The target was a cytochrome c of the mono- and diheme group from Bacteroidota, possibly a single domain of the full protein.

Target sequence: MKKIILTGVALSAALSFLAAQTKKPVAGSSVARGKKVYEQYCLTCHQVDGSGVPHLNPPLIKTTFVLGEKPALVQVILKGMQSSVPIDDEYYSNNMPPHNFLKDQEIADVLTYVRNNFGNKAGAVTAAEVKAIRAKN

The site combined a helical surface (target F65, P71, A72, Q75, V76, K79 and K136) with loops carrying target E69, V85, P86 and D89. The binder was a nanobody, numbered here sequentially rather than by an antibody scheme.

Starting nanobody: EVQLVESGGGLVQAGGSLRLSCAASGSIDIYLDSRWYRQAPGKQRELVASINSRGITKYVDSVKGRFTISRDNAENTLYLQMNSLKPEDTAVYYCWDLILTYDIEPYWGQGTQVTVSS

The two are predicted to dock like this:
């Protein structure tokens, strides 16, 4: 009797755990694709939680850049950003290298992920918006 | 090339008002972060006020309630309205803009002198 009850509780917990895991990547197919781009190209500097590294690499959590103008964010990805540019009144010593080798859709997806992860809530970025900015370069 | 030119400085008696202007020229897409700094003789340059592209403003405590930063994007001009001026506000005032052209780059103006006599 007690072993059967424990087995039933464990099975229910396992099903709840599986349901929770399957819900996370559904925030949008753009967000799910963007997470993969982030893990491959961004995570090493900005960290798994978007916290960056104090004084070295800026955070992505609720910064004016991340929550602000989409054309500026797209240019940061395409052209990089020098350490002379402050982030919310702080300077970080590492330059961000350009990532213009990424496709328009990959840039749109990673920016959509960043703008809707780490506690951020902001509008999506589309491949058409990225294409338009890239064409100015 | 972007250039920033300040104007509106001068000599004013304590309690008076001045409005500083910072006119930007060149090919500007977006003003990301606009600021006024000041540097008094023998002191380090300090932030006075900032306004971002969303219109969010910040002020150093010593000027809150007396100074107002604003931007007119149609005129490409940043303003600092300075009311209830005090002798300790005497400084060279600099505008600073973080601007999207093709790149994101900061620009400085040349500075304008503000002198507040007692």
């Amino acid at each position: 009797m007690k072993k059967i009850i424990l087995t039933g509780v464990a099975l229910s917990a396992a099903l709840s755990f599986l349901a929770a895991q399957t819900k996370k990547p559904v925030a949008g197919s753009s967000v799910a694709r963007g997470k993969k781009v982030y893990e491959q190209y961004c995570l090493t500097c900005h960290q798994v939680d978007g916290s960056g590294v104090p004084h070295l690499n800026p955070p992505l959590i609720k910064t004016t850049f991340v929550l602000g103008e989409k054309p500026a964010l797209v240019q940061v990805i395409l052209k990089g950003m020098q350490s002379s540019v402050p982030i919310d009144d702080e300077y970080y010593s590492n330059n961000m290298p350009p990532h213009n080798f990424l496709k328009d859709q990959e840039i749109a997806d990673v920016l959509t992920y960043v703008r809707n992860n780490f506690g951020n809530k902001a509008g999506a970025v589309t491949a058409a918006e990225v294409k338009a900015i890239r064409a100015k370069n | 090339e972007v250039q920033l030119v300040e104007s509106g400085g001068g000599l004013v008696q304590a309690g008076g008002s001045l409005r500083l202007s910072c006119a930007a020229s060149g090919s500007i897409d977006i003003y990301l972060d606009s600021r006024w700094y000041r540097q008094a003789p023998g002191k380090q340059r300090e932030l006075v006020a900032s306004i971002n592209s969303r219109g969010i403003t910040k002020y150093v405590d010593s000027v809150k309630g007396r100074f107002t930063i604003s931007r007119d994007n149609a005129e490409n001009t940043l303003y600092l309205q300075m009311n209830s001026l005090k002798p300790e506000d005497t400084a060279v005032y600099y505008c600073w803009d973080l601007i999207l052209t093709y790149d994101i780059e900061p620009y400085w103006g040349q500075g304008t002198q503000v002198t507040v006599s007692s």

All structures and outcomes below were computed, and none was verified by experiment. Each mutant was compared with the parent sequence, meaning the best design up to that point.

## Mutant 1: I30->T/L100->I

Binder I30 in CDR1 lay against target E69 and P71, and binder L100 in CDR3 against target P71 and Q75. The mutant scored far below the parent sequence and could not be placed reliably on the target. Lost hydrophobic surface at 30 or branching near the backbone at 100 may have been responsible.

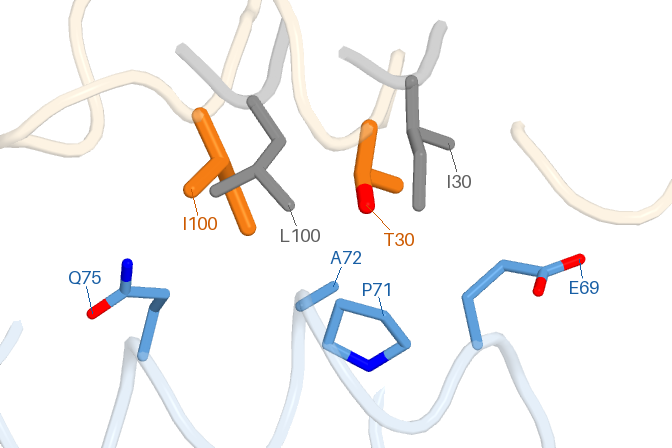
Binder I30->T/L100->I near target E69, P71, A72 and Q75, with old side chains gray, new ones orange and target residues blue. These views use one predicted model apiece and draw its polar contacts as dashes; some don't hold up in repeat predictions, and the text doesn't count them.

## Mutant 2: D29->W/Y102->R

Binder D29 in CDR1 formed a salt bridge with target K136, while binder Y102 in CDR3 made a backbone hydrogen bond to target Q75. Predicted affinity increased, and both substitutions were kept. The tryptophan rested on target K136, and the arginine preserved the backbone bond. Binder L100 and I104 gained target A72 and V76, respectively, although binder D103 lost its packing against target K79. Broader nonpolar contact may have outweighed the lost salt bridge, but neither substitution could be credited alone.

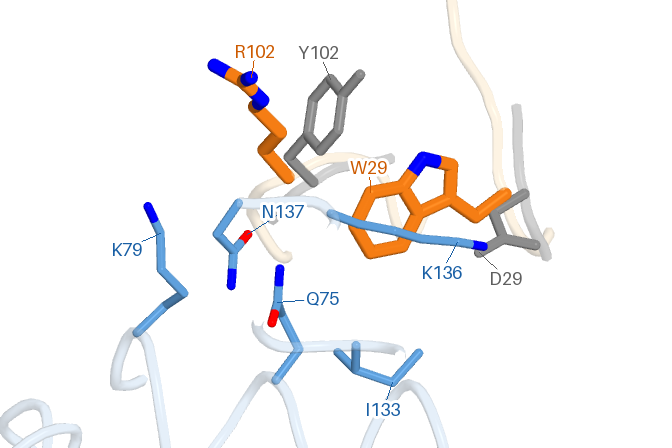
Binder D29->W/Y102->R near target Q75, K79, I133 and K136.

## Mutant 3: W29->H/L100->Y

Binder W29 touched target K136, and binder L100 covered target P71, A72 and Q75. This mutant was inferior by the score. Tyrosine kept the leucine's partners, but histidine made no lasting contact. Binder S53 lost its hydrogen bond to target E69, and binder I104 left target V76. The smaller ring at 29 or the bulkier one at 100 may have shifted the fit.

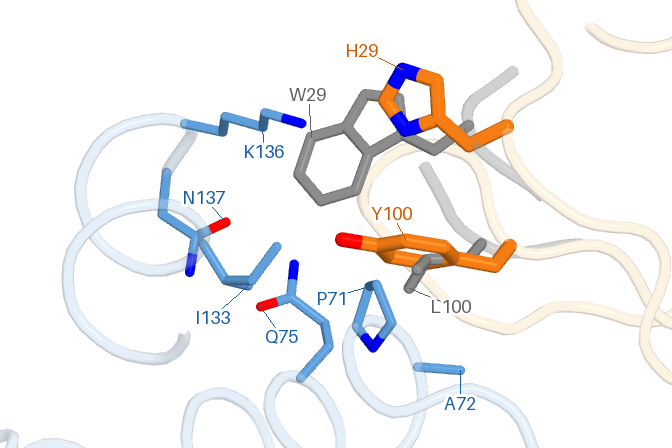
Binder W29->H/L100->Y near target P71, A72, Q75 and K136.

## Mutant 4: P106->L

Binder P106 in CDR3 only grazed target S84 and V85. The mutant scored above the parent sequence and replaced it. Leucine brushed target S84 and P86 just as lightly, so the contacts did not explain the gain. Removing proline's backbone constraint may have let CDR3 settle more comfortably.

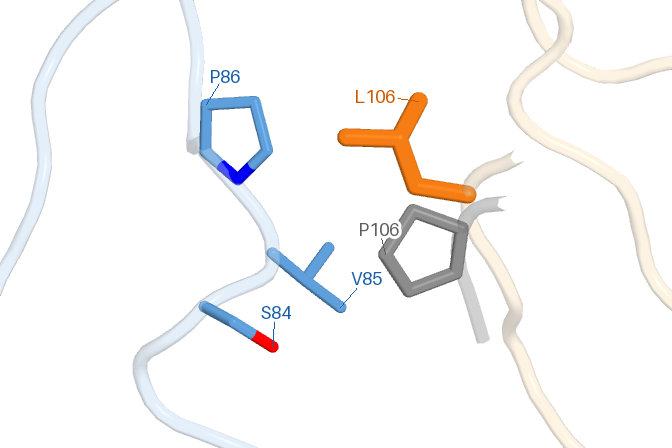
Binder P106->L beside target S84, V85 and P86.

## Mutant 5: L32->Y/D103->E

Binder L32 in CDR1 sat against target E69 and A72, and binder D103 in CDR3 formed a salt bridge with target K79. Predicted affinity decreased sharply, and no dependable binding arrangement emerged. Since glutamate kept the negative charge, crowding by tyrosine was a plausible cause, though it was not isolated.

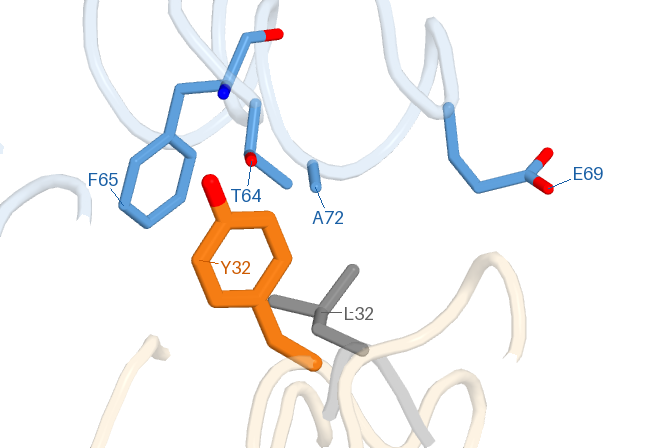
Binder L32->Y near target T64, F65, E69 and A72.

## Mutant 6: L32->R/I104->F

Binder L32 contacted target E69 and A72, while binder I104 in CDR3 nestled among target F65, A72, V76 and V85. The mutant was far inferior by the score, and its position on the target was uncertain. Arginine may have buried a charge, or phenylalanine may have overfilled the hydrophobic patch.

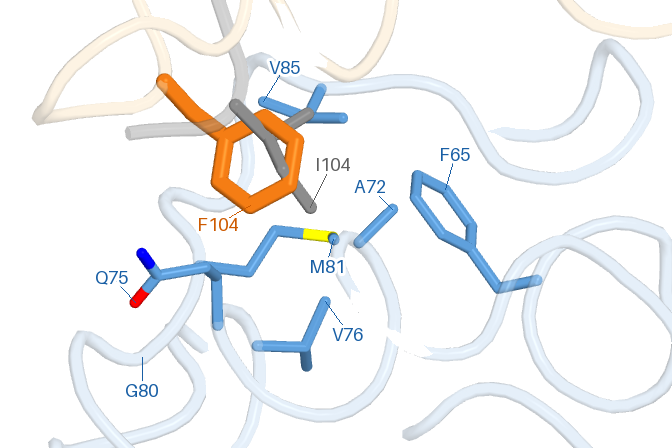
Binder I104->F among target F65, A72, V76, M81 and V85.

## Mutant 7: L98->Y

Binder L98 in CDR3 leaned on target F65. With tyrosine there, predicted affinity decreased greatly. The ring nevertheless kept target F65, reached target V85 and P86, and hydrogen-bonded to the latter's backbone. These added contacts did not account for the loss; perhaps fitting a large, rigid ring cost more than they returned.

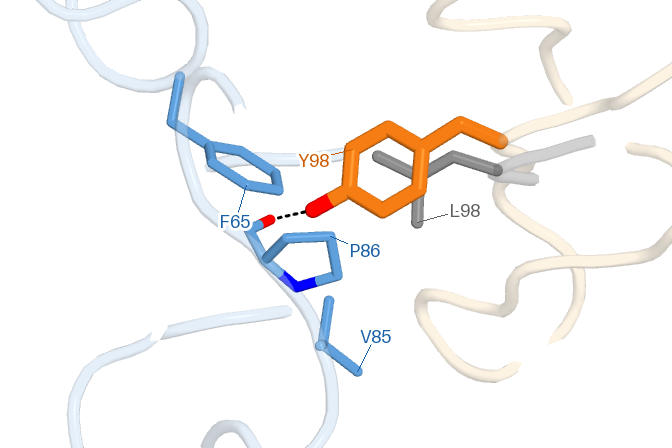
Binder L98->Y beside target F65, V85 and P86.

## Mutant 8: L98->F

Binder L98, in contact with target F65, was exchanged for an aromatic residue without a hydroxyl. The mutant scored below the parent sequence. Phenylalanine touched target F65 and V85, while binder I104 lost target V85. Together with the tyrosine result, this suggested that aromatic bulk fitted poorly here.

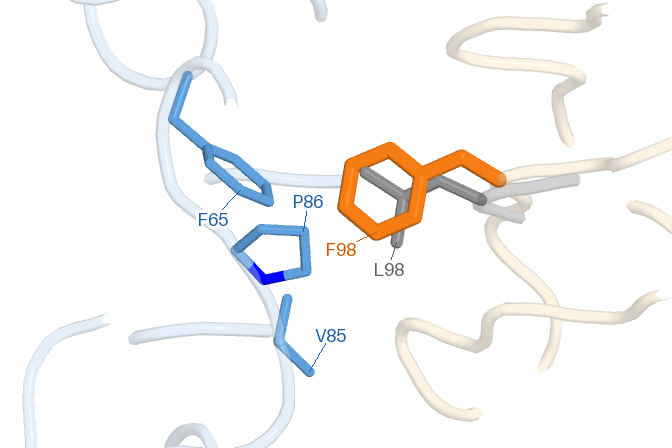
Binder L98->F beside target F65, V85 and P86.

## Mutant 9: D33->T/R102->D

Binder D33 in CDR1 had no persistent partner on the target, and binder R102 made a backbone hydrogen bond to target Q75. The pair scored far below the parent sequence. Threonine also stayed unengaged. The new aspartate made backbone hydrogen bonds to target Q75 and K79, but binder D103 lost its salt bridge to that lysine. Adjacent negative charges may have disturbed CDR3, or binder D33 may have supported the nanobody's own structure.

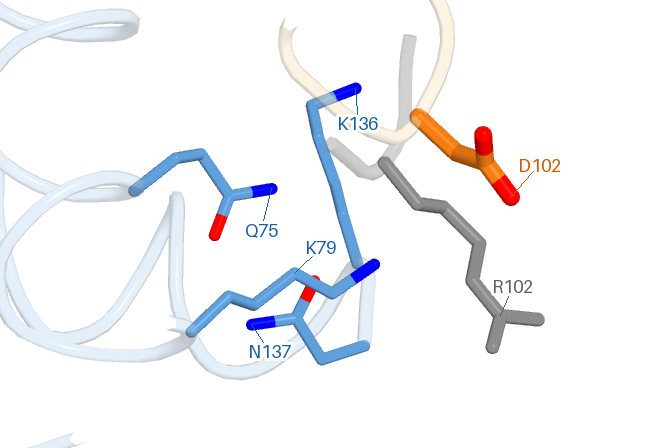
Binder R102->D near target Q75, K79, K136 and N137.

## Mutant 10: R54->N/L98->F

Binder R54 in CDR2 skimmed target E69, and binder L98 rested on target F65. Predicted affinity decreased. Asparagine remained a marginal contact, while phenylalanine again added target V85 as binder I104 lost it. The resemblance to L98->F alone suggested that the ring caused most of the loss.

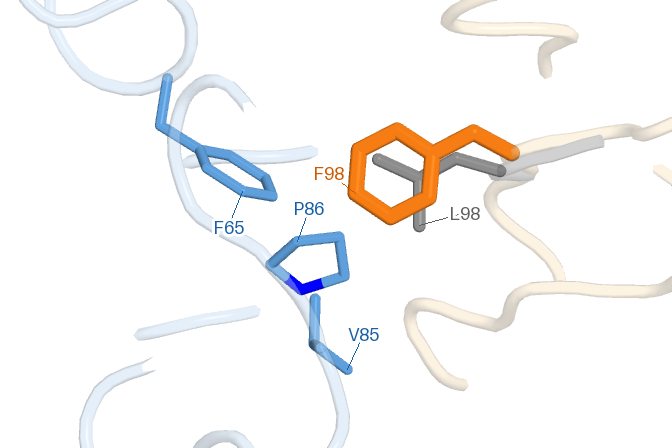
Binder L98->F in the double mutant, with target F65, V85 and P86.

## Mutant 11: D103->R/I104->V

Binder D103 paired with the charge of target K79, and binder I104 touched target F65, A72, V76 and V85. The mutant was superior by the score and became the parent sequence. Arginine lay along target K79 despite their like charges, presumably through their hydrocarbon stems. Valine kept target F65 and A72 and traded the other partners for target M81. The salt bridge was thus dispensable in this combination, and the smaller valine may have eased the loop's fit, though either substitution could have driven the gain.

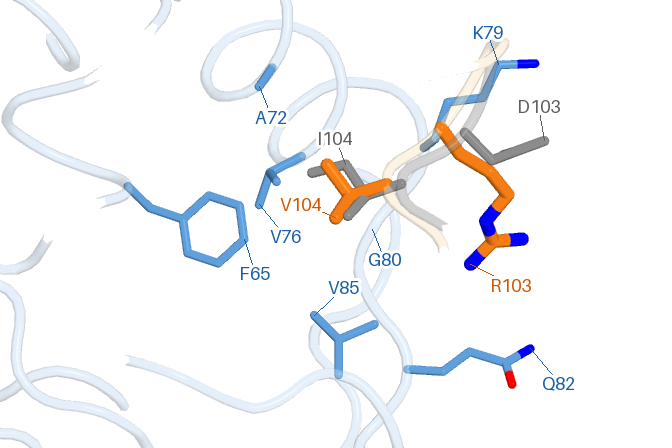
Binder D103->R/I104->V near target F65, A72, V76, K79 and V85.

## Mutant 12: L100->N

Binder L100 spanned target P71, A72 and Q75. Asparagine at this position scored below the parent sequence. It lost target P71, and binder W29 lost its own contacts with target P71 and I133. Binder V104 moved from target M81 to V76, and binder W96 gained target P86. A polar amide probably suited the nonpolar helix surface less well than leucine.

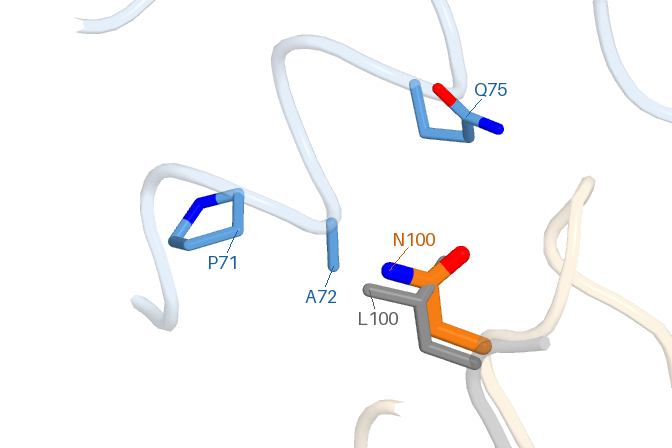
Binder L100->N against target P71, A72 and Q75.

## Mutant 13: S53->A

Binder S53 in CDR2 touched and hydrogen-bonded to target E69. Predicted affinity was essentially unchanged, and serine was retained. Alanine kept the contact without the hydrogen bond, while binder R54 formed a salt bridge with target E69. Either the hydroxyl contributed little or the new bridge compensated.

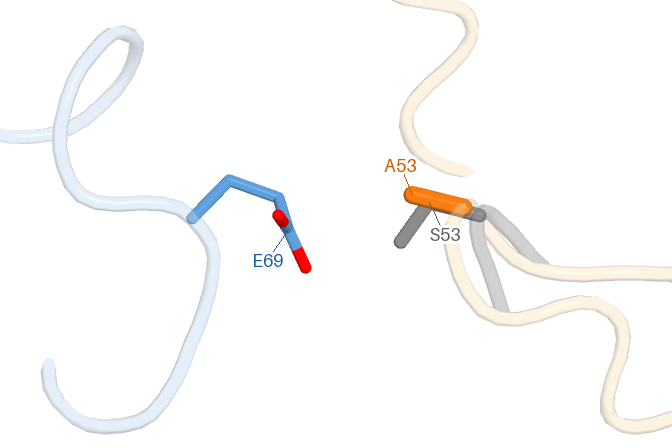
Binder S53->A beside target E69.

## Mutant 14: R35->H/L100->E

Binder R35 in CDR1 formed a salt bridge with target D89, and binder L100 lay across target P71, A72 and Q75. By the score the mutant was greatly inferior, and it yielded no trustworthy complex. The shorter, mostly neutral histidine may have broken the bridge, and glutamate may have put a charge on a nonpolar surface.

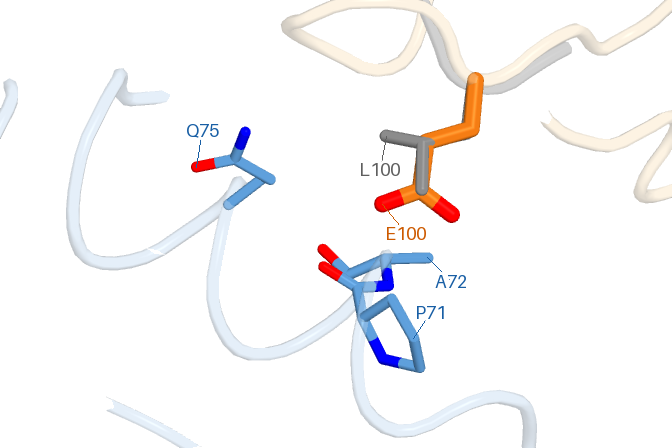
Binder L100->E, laid onto the parent sequence's pose, with target P71, A72 and Q75.

## Mutant 15: L100->I/R103->E

Binder L100 met target P71, A72 and Q75, and binder R103 ran alongside target K79. Predicted affinity decreased steeply. Isoleucine lost target Q75, and glutamate touched target K79 without forming a salt bridge. Binder I30 and V104 lost target E69 and M81, respectively, although binder R54 gained a salt bridge to target E69. Both mutants carrying L100->I fared badly, hinting that leucine's shape mattered, but neither isolated it.

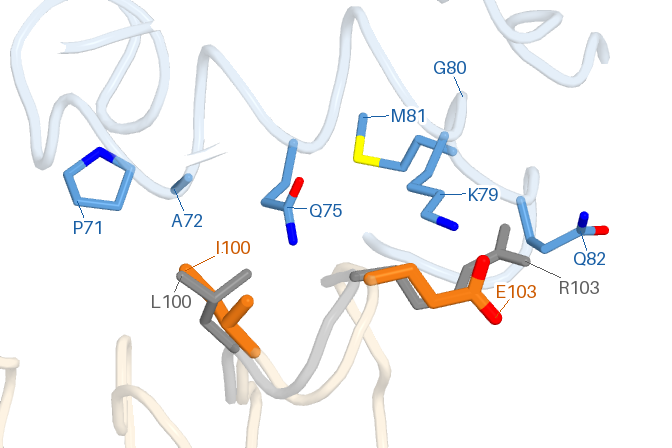
Binder L100->I/R103->E near target P71, A72, Q75, K79 and M81.

## Mutant 16: L98->Y/R103->V

Binder L98 contacted target F65, and binder R103 contacted target K79. The mutant scored far below the parent sequence, and its binding geometry remained unresolved. Tyrosine had been very costly on its own and could have explained this result, leaving the effect of valine unknown.

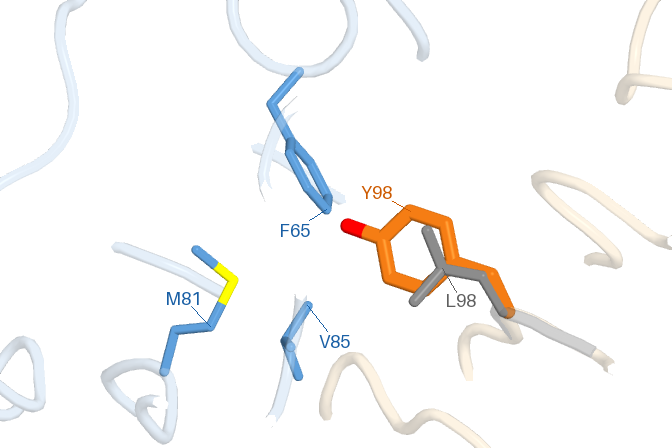
Binder L98->Y, laid onto the parent sequence's pose, with target F65, M81 and V85.

## The final design and the target's preferences

The best design was mutant 11, which carried D29->W/Y102->R/D103->R/I104->V/P106->L. It scored far above the starting nanobody, and its interface was predicted with confidence.

Final nanobody: EVQLVESGGGLVQAGGSLRLSCAASGSIWIYLDSRWYRQAPGKQRELVASINSRGITKYVDSVKGRFTISRDNAENTLYLQMNSLKPEDTAVYYCWDLILTRRVELYWGQGTQVTVSS

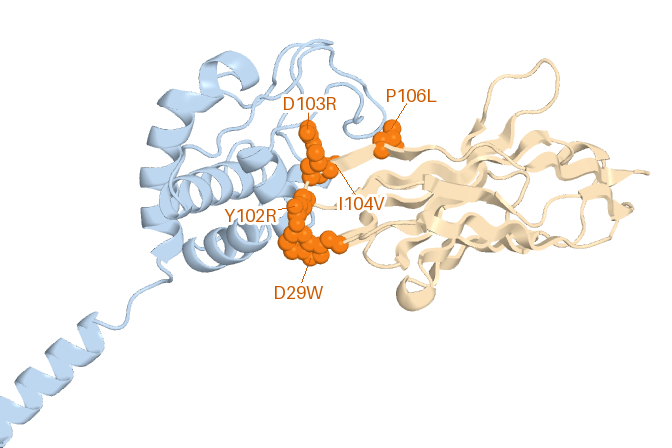
The final complex, with the target pale blue, the binder pale orange and side chains that differ from the start shown as orange spheres.

The predictions favored an aliphatic core in the binder's CDR3: L98 on target F65, L100 on target P71, A72 and Q75, and V104 on target F65, A72 and M81. In CDR1, binder W29 covered target P71, I133 and K136, while binder I30 and L32 lay beside target E69. Binder R35 kept its salt bridge to target D89, though its value was never tested alone.

Around this core, the predictions favored leucine over proline at binder 106 and accepted serine or alanine at binder 53. They also favored the designs with arginine at binder 102 and 103, beside target Q75 and K79, although each arrived with another substitution. They disfavored aromatic rings at binder 98 and asparagine at binder 100. Paired substitutions gave weaker grounds to avoid other replacements of binder L100, large residues at binder 32 or 104, and new acidic residues at binder 102 or 103. Overall, predicted affinity appeared to depend more on well-fitting nonpolar side chains than on added hydrogen bonds or charge pairs.